Nanobody variants against the core-binding domain of XerD

The target is the core-binding domain of the tyrosine recombinase XerD from Leptospira interrogans serogroup Icterohaemorrhagiae serovar Lai. The site is a helical surface, which a 124-residue nanobody approaches with its three variable loops, CDR1, CDR2 and CDR3.

Target sequence: SSHNNLLQNFQEYLSVEKGLSDNSIYSYGYDLNKFKNFLEKEHIDFLKVQADDIMRFLNEEKDRKISSKTIAREVVAIRQFYKFLK

Starting nanobody: QVQLVESGGGLVQAGGSLRLSCAASGFSLSDYDMAWFRRAPGKEREFVAAILSGGFWQFYTDSVKGRFTISRDHAKNTVSLQMNSLRPEDTAVYYCAALRPLRDIHDPENYDYWGQGTRVTVSA

Predicted complex (target, then binder):
Amino acid sequence: SSHNNLLQNFQEYLSVEKGLSDNSIYSYGYDLNKFKNFLEKEHIDFLKVQADDIMRFLNEEKDRKISSKTIAREVVAIRQFYKFLK
Amino acid sequence: QVQLVESGGGLVQAGGSLRLSCAASGFSLSDYDMAWFRRAPGKEREFVAAILSGGFWQFYTDSVKGRFTISRDHAKNTVSLQMNSLRPEDTAVYYCAALRPLRDIHDPENYDYWGQGTRVTVSA
């Protein structure tokens, strides 16, 4: 729930401040939802994520044979979100 | 097989409210992005609102922002559209639709499944 407020603020930032298209914003949301689901499965607080946690997520994606292009996109979405939070 | 059934349409005075519901059967909403489209008399279908399969981000056409709210209920396998401050221009048949992720949400040709529609009439 509080995580949803932060994600809504990020959506507004991408739309209003960055001027991204709906489809670009949608892609960010898709990637961030995958990461959010991983954090929930691992019982990791969205606000206390460490670099090792992100690397574990990305390694699991590699193990699941997710393409390097998709993984690169996921990295961008995660980095942009946490940059926004700071 | 897969079915989307809309309900909740009707006649309402301008300024009033309606809540549309869309029940999905034959698939789980968790696999699809869901949207509402509408078709006014003499016009083509237009995008109204969408909600991602994860359920945390929503998209709205400009003319309904602040008045309409899309939501989903995973337990009931339904999507809803709360419509407030209705205007005569909102008069249309409203359609629920399902889309596989990562396609253009504004293009009706990308949607795999459609409901039959529910009529909303807003009187002056």

Residues are numbered sequentially along each chain, without an antibody numbering scheme. All structures and effects described here are computed predictions, and none has been checked by experiment.

In the starting design, binder D33, L52, F59, L102 and I105 gather around target Y26. Binder F56, W57 and Q58 cover a neighbouring patch that includes target L7, Q11 and G29, while CDR3 also reaches target D22, N23 and Y30. Each trial mutates the template, meaning the best design so far, and is compared with it.

Trial 1. G54→S adds a small polar side chain in CDR2, where the glycine only grazes target N33. Predicted binding is essentially unchanged, and the starting design remains the template. The serine does rest against N33, but this extra contact seems to be worth little.

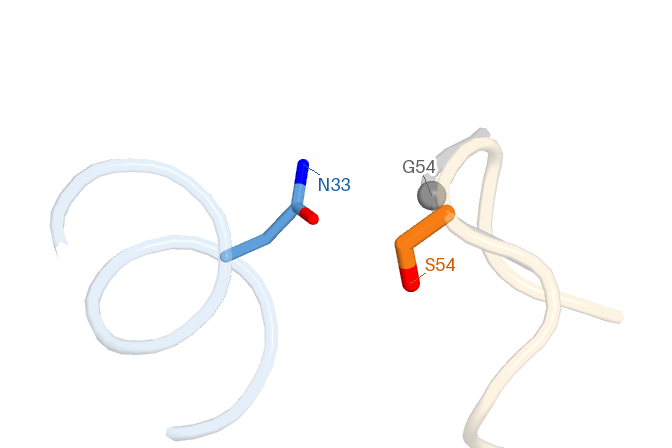
G54→S beside target N33, with the old residue in gray, the new side chain in orange and target residues in blue. Dashes in these pictures mark polar contacts in a single prediction; the text goes by what most predictions agree on, which may be fewer bonds.

Trial 2. R100→V + I105→Q alters two CDR3 residues near target Y26, which the arginine brushes and the isoleucine lies against. The pair comes out far behind in the prediction and is dropped. The variant cannot be placed reliably on the target, so its contacts are unknown. Losing a hydrophobic neighbour of the Y26 ring could matter, as could a change in loop shape, but neither mutation can be singled out.

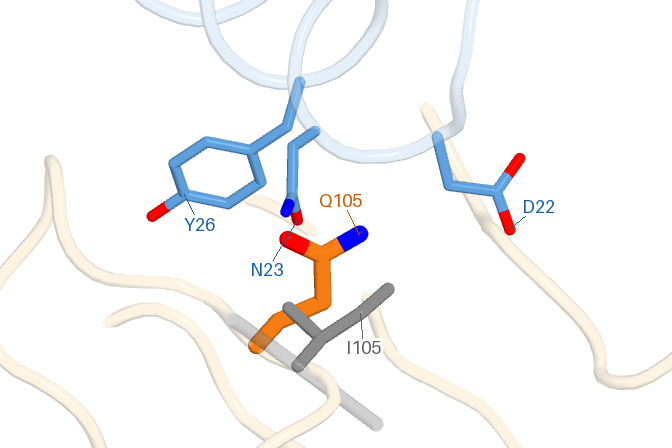
I105→Q with target D22, N23 and Y26.

Trial 3. L52→W + G54→M enlarges two CDR2 residues: the leucine sits against target Y26 and G29, and the glycine just reaches N33. Predicted binding is greatly reduced, and the template stays. No dependable arrangement of the complex emerges. The added bulk may not fit so close to the target helix, though either mutation or both could be responsible.

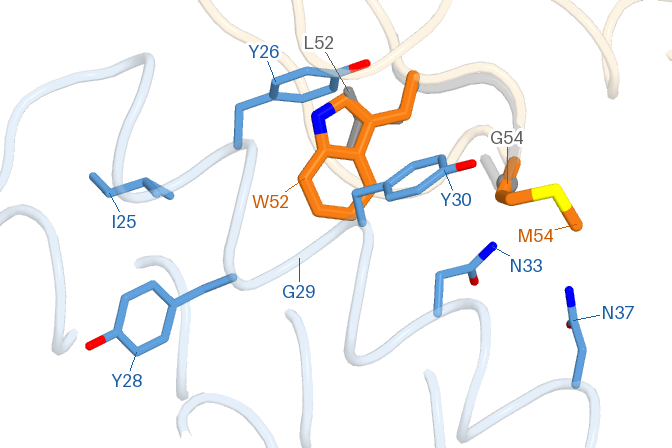
L52→W + G54→M with target residues including Y26, G29, Y30 and N33.

Trial 4. W57→K replaces a CDR2 tryptophan that hydrogen-bonds to the backbone of target L7 and nestles among L7, F10, Q11, L14, I25, Y28 and G29. The mutation is predicted to weaken binding severely, so W57 is kept. The lysine variant finds no convincing position on the target. A flexible, charged chain is probably a poor substitute for a broad ring in this largely nonpolar pocket.

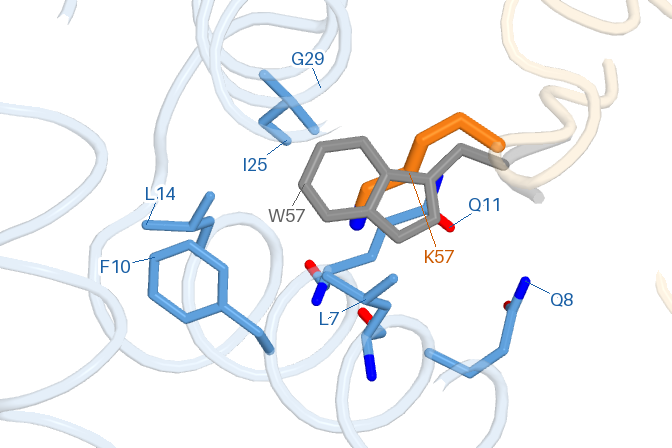
W57→K laid onto the earlier design's pose, with target residues including L7, F10, Q11, L14 and I25.

Trial 5. L52→M exchanges the branched leucine lying on target Y26 and G29 for a longer, unbranched side chain. The modelled interface improves, and M52 enters the template. Methionine keeps both contacts and extends to target Y30. Its reach and flexibility probably let it follow the helix surface more closely.

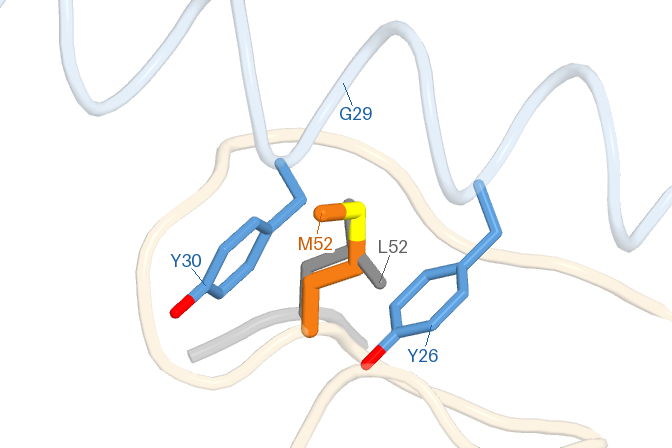
L52→M with target Y26, G29 and Y30.

Trial 6. F56→Y adds a hydroxyl to a CDR2 ring that lies along target L7, G29 and N33 in the starting design and only skims N4 and Q8. This variant comes out behind in the prediction, and F56 stays. Tyrosine makes fuller contact with N4, so the contacts alone do not explain the loss. One possibility is that the hydroxyl sheds water without gaining a hydrogen bond in return.

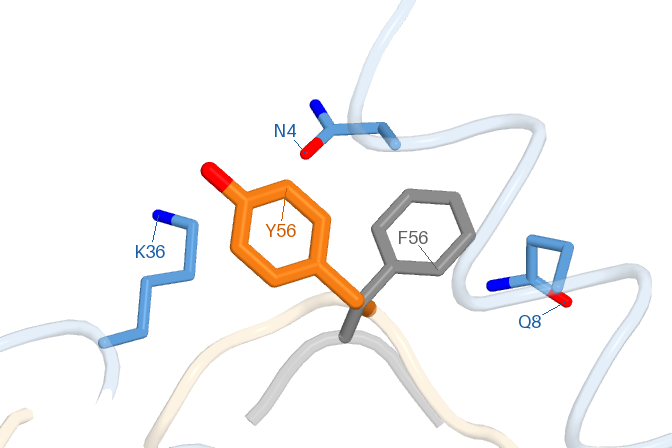
F56→Y with target N4, Q8 and K36.

Trial 7. W57→P puts proline in place of the tryptophan that fills the pocket between target L7 and Y28. Predicted binding is reduced, and the mutation is set aside. Proline touches only Q11, I25 and G29 and cannot donate the hydrogen bond to L7. Binder F56 gains contact with target Q11 and a backbone hydrogen bond to N33, but binder M52 leaves target G29 and binder D104 loses its bond to target N23. The nanobody appears to shift without making up for the underfilled pocket.

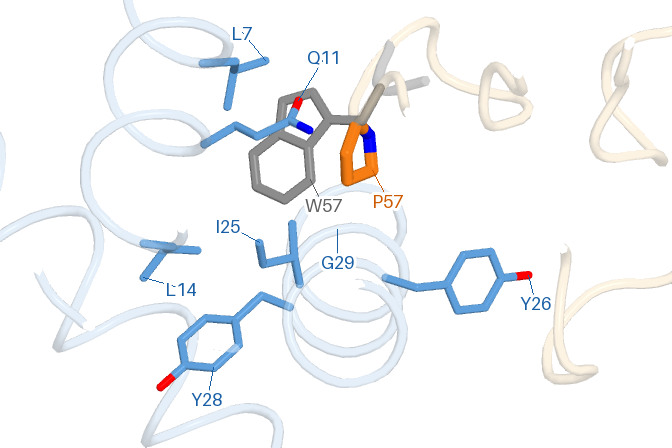
W57→P with target residues including L7, Q11, I25 and G29.

Trial 8. D33→E lengthens an acidic CDR1 residue that both touches and hydrogen-bonds to target Y26. The mutation is predicted to strengthen binding, so the template now carries E33 and M52. Glutamate makes the same contacts as aspartate, leaving the gain without an obvious cause. Its extra methylene may let the carboxylate meet the tyrosine hydroxyl with less strain.

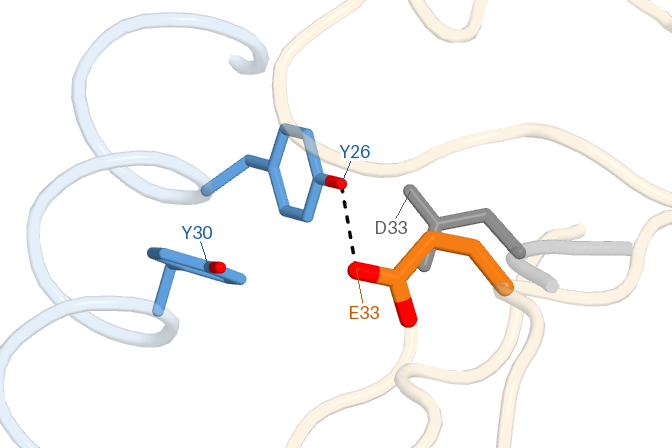
D33→E with target Y26 and Y30.

Trial 9. D104→R reverses the charge of a CDR3 residue that rests on target N23 and hydrogen-bonds to it. The variant comes out about level in the prediction, and D104 is retained. Arginine still touches N23 but lacks the hydrogen bond, suggesting that neither that bond nor the negative charge is essential.

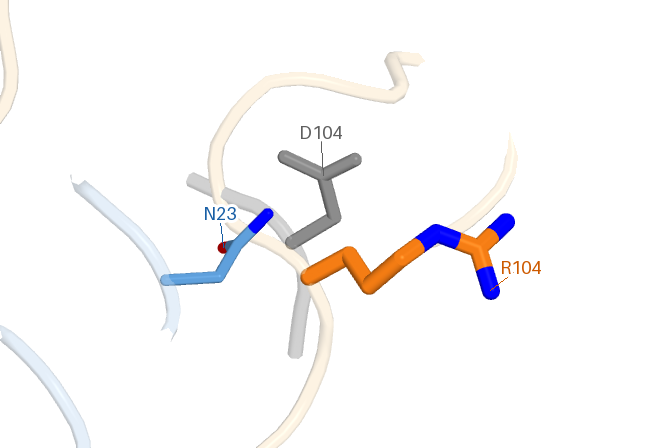
D104→R beside target N23.

Trial 10. L102→F introduces a ring in CDR3, where leucine leans on target Y30 and uses its own backbone to hydrogen-bond to Y26. The modelled interface deteriorates, so the template keeps L102. Phenylalanine preserves those interactions and also reaches target S27 and R73. The wider contact does not account for the result, although the rigid ring may be harder to accommodate than leucine.

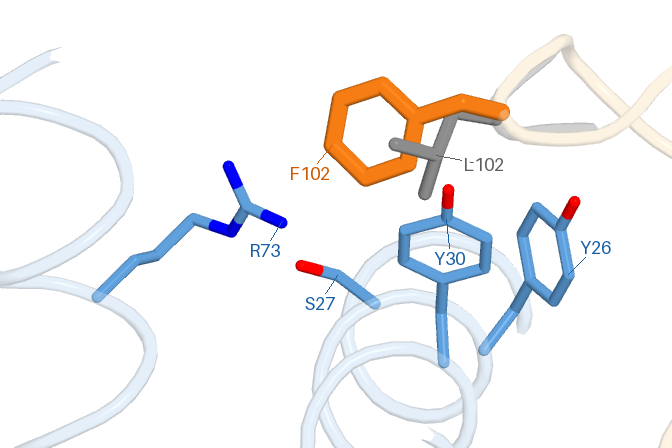
L102→F with target Y26, S27, Y30 and R73.

Trial 11. W57→L offers a smaller hydrophobic residue to the pocket where tryptophan spans target L7, F10, L14, I25 and Y28. Leucine comes out behind in the prediction and is not adopted. It contacts only Q11 and G29, the hydrogen bond to L7 is gone, and binder F56 loses a contact with target L32. Nonpolar character alone is apparently not enough here: the size of the indole ring and its NH donor probably matter too.

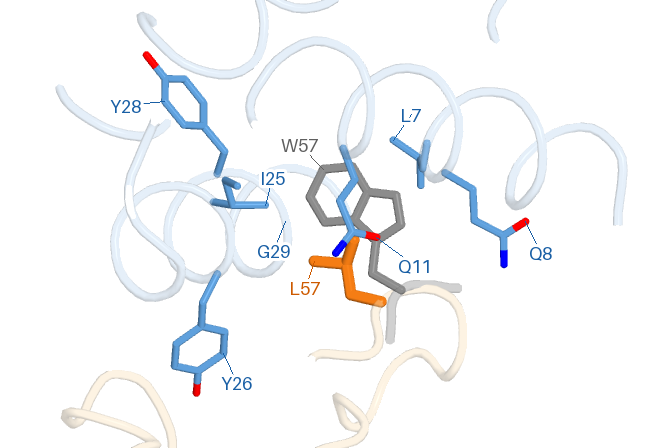
W57→L with target residues including L7, Q11, I25, Y28 and G29.

Trial 12. M52→Q + I105→L changes two neighbours of target Y26. The methionine covers Y26, G29 and Y30, while the isoleucine touches Y26 and hydrogen-bonds through its backbone to target N23. Predicted binding is improved, and Q52 and L105 join E33 in the template. Glutamine gives up G29 and Y30 but stays against Y26 and hydrogen-bonds to its backbone; leucine keeps the isoleucine's contacts. Elsewhere, binder F56 reaches target K36, and binder D104 sits less snugly on target N23. The new hydrogen bond is a plausible contributor, but the gain can only be assigned to the pair.

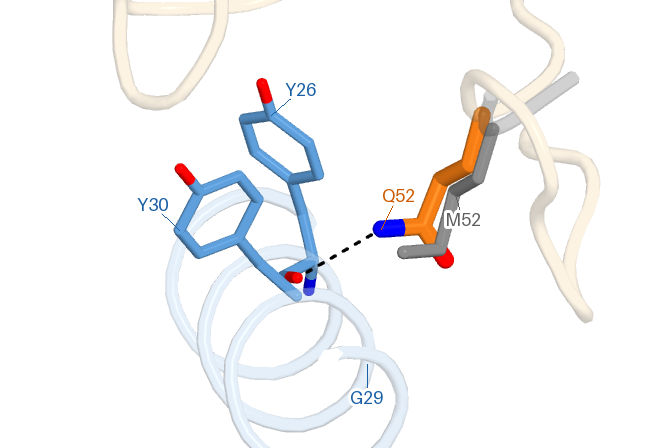
M52→Q with target Y26, G29 and Y30.

Trial 13. G54→S is made in the current template, whose glycine still lies at the edge of contact with target N33. The prediction shows no appreciable change in binding, and G54 stays. This time serine only brushes N33, while binder F56 loses its backbone hydrogen bond to target Q8 and its contact with K36. In both backgrounds, serine seems tolerated without being useful.

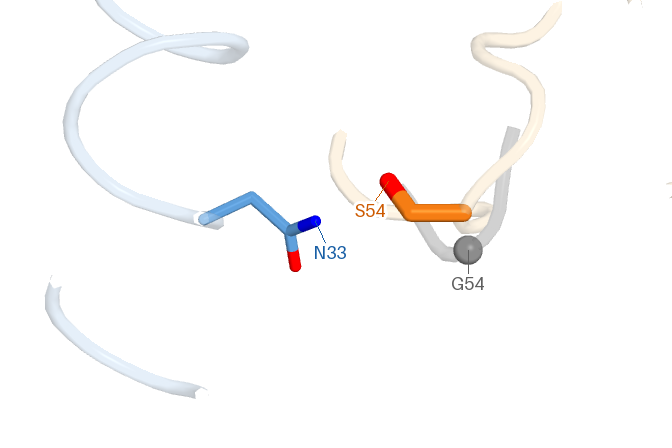
G54→S beside target N33.

Trial 14. W57→N substitutes a short amide for the ring that occupies the target pocket and bonds to the L7 backbone. The variant falls far behind in the prediction and is discarded. Its placement on the target is too uncertain to assign contacts. Asparagine can donate a hydrogen bond, but is probably too small and polar for this pocket. Like lysine, it fares worse than the nonpolar replacements did against their own templates.

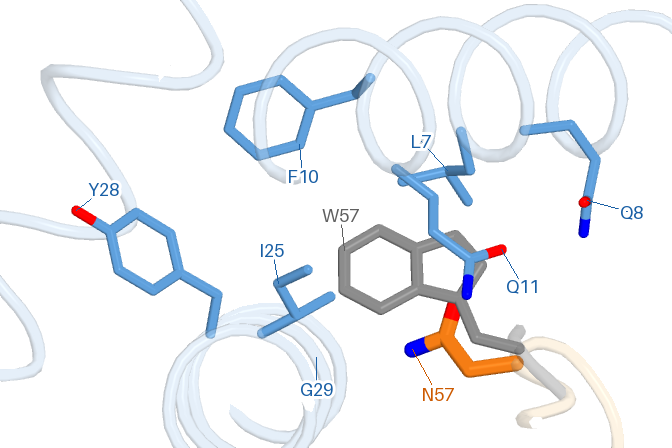
W57→N laid onto the earlier design's pose, with target residues including L7, F10, Q11, I25 and Y28.

Trial 15. Q52→N + L102→G shortens the glutamine bonded to the backbone of target Y26 and removes the leucine side chain lying on target S27 and Y30. The modelled interface deteriorates sharply, and neither mutation is kept. Asparagine loses the hydrogen bond and merely skims G29. Glycine retains its backbone bond to Y26 but none of the leucine's packing, and binder F56 parts from target L32. Both residues may be too short to reach their partners, though their shares of the loss cannot be separated.

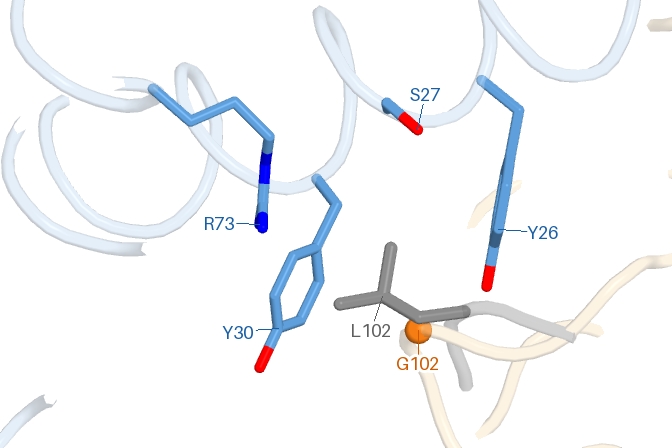
L102→G with target Y26, S27, Y30 and R73.

Trial 16. L105→M lengthens the CDR3 residue that sits against target Y26 and bonds through its backbone to N23. The mutation is predicted to weaken binding, leaving L105 in place. Methionine keeps both interactions and spreads onto target D22 and N23, while binder F56 loses touch with target L32 and K36. Nonpolar contact with those polar neighbours may be too poor a return for the loosening at CDR2.

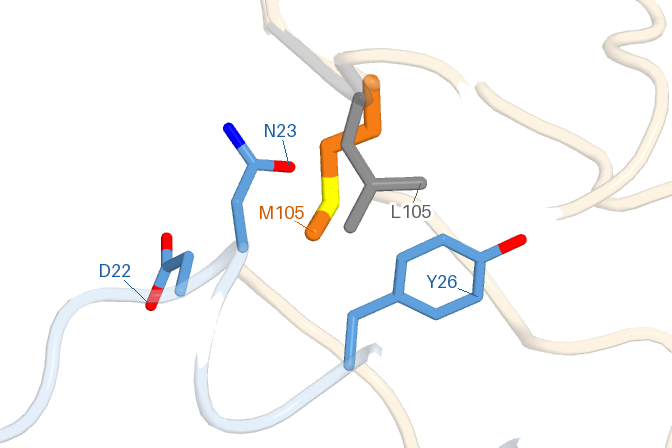
L105→M with target D22, N23 and Y26.

Trial 17. F59→W enlarges the CDR2 ring that lies across target D22, I25 and Y26. Predicted binding is reduced, and the template is unaltered. Tryptophan touches the same residues, but its surroundings rearrange. Binder Q52 leaves Y26 and bonds to the backbone of target G29 instead, and binder F56 loses target L32. Binder L99 and D104 settle against target Y26 and N23, respectively. The larger ring may displace its neighbours from a better arrangement.

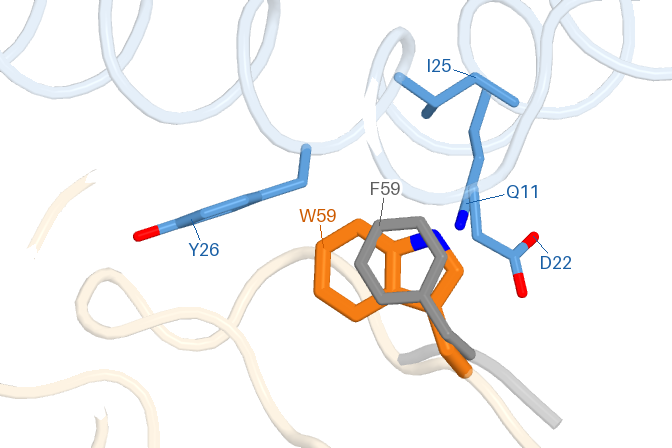
F59→W with target Q11, D22, I25 and Y26.

Trial 18. Q58→I places a branched, nonpolar side chain on a CDR2 residue whose backbone hydrogen-bonds to target Q11. Isoleucine comes out behind in the prediction, so Q58 remains. The bond to Q11 survives, but the one from the backbone of binder F56 to target Q8 disappears. Branching close to the main chain may disturb the loop. The missing bond is unlikely to be the whole cause, since trial 13 loses it at no clear cost.

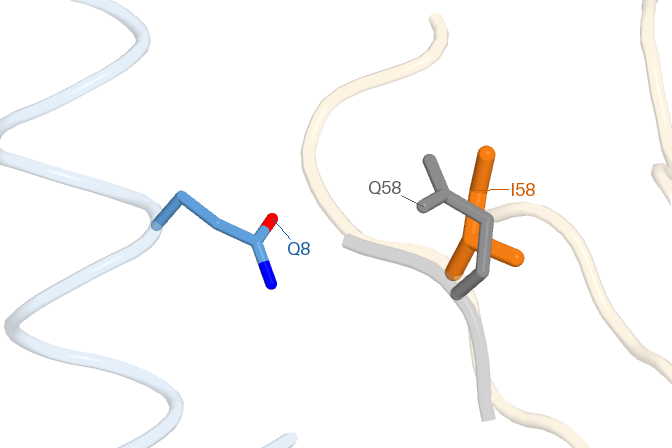
Q58→I with target Q8.

Trial 19. F59→Y adds a hydroxyl to the phenylalanine resting on target D22, I25 and Y26. The modelled interface deteriorates, and F59 is kept. Tyrosine has the same partners, so the contacts offer no explanation. Taken with the tryptophan result, this suggests a spot suited to a plain phenyl ring, without extra bulk or a polar group.

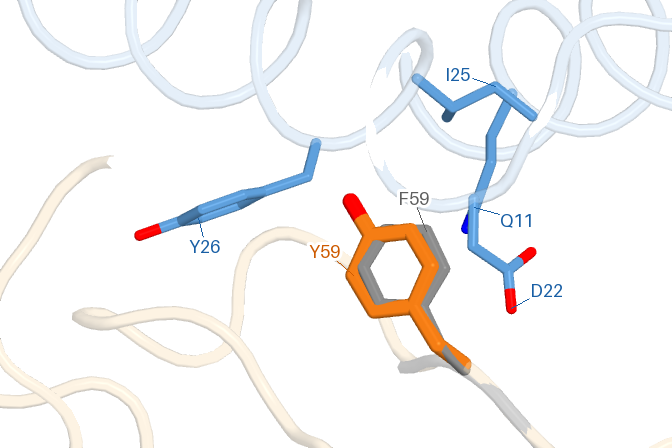
F59→Y with target Q11, D22, I25 and Y26.

The best design overall is the template from trial 12, which differs from the start by D33→E + L52→Q + I105→L. It comes out far ahead of the starting design in the prediction, and its interface is modelled with confidence.

Final nanobody: QVQLVESGGGLVQAGGSLRLSCAASGFSLSDYEMAWFRRAPGKEREFVAAIQSGGFWQFYTDSVKGRFTISRDHAKNTVSLQMNSLRPEDTAVYYCAALRPLRDLHDPENYDYWGQGTRVTVSA

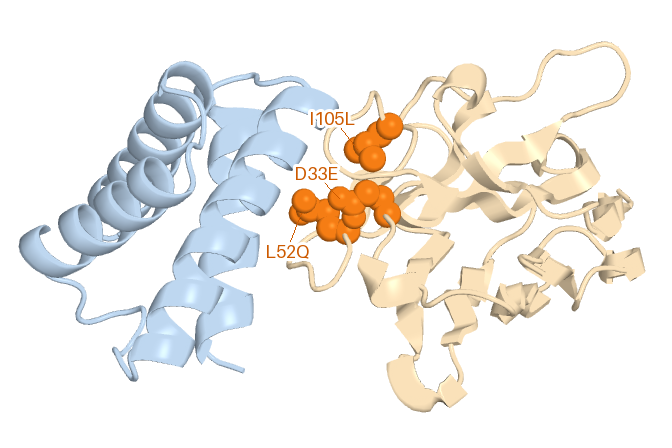
The whole final complex, with the target in pale blue, the binder in pale orange and the side chains that differ from the start as orange spheres.

Against this target, the predictions favor a tryptophan at binder position 57, filling the pocket lined by target L7, F10, Q11, L14, I25, Y28 and G29 and bonding to the L7 backbone. Beside it, they prefer phenylalanine at 56 and 59, and glutamine over isoleucine at 58.

The other focus is target Y26. Here the predictions favor glutamate over aspartate at binder position 33, and a backbone-bonding glutamine at 52 paired with leucine at 105. With isoleucine at 105, methionine at 52 is preferred to leucine. Leucine suits position 102, where it joins binder P101 against target Y30. Binder H106 bonds to target D22, but neither it nor P101 is varied. Serine at 54 and arginine at 104 are tolerated without predicted benefit.

The predictions disfavor smaller residues at 57, especially polar or charged ones, along with tyrosine at 56 or 59, tryptophan at 59, phenylalanine at 102 and methionine at 105. They strongly disfavor bulky residues at 52 and 54 together, shortening 52 and 102 together, and R100→V + I105→Q. Several of the disfavored side chains touch more of the target than the ones they replace, so a good match in size and polarity appears to be a better guide than added contact.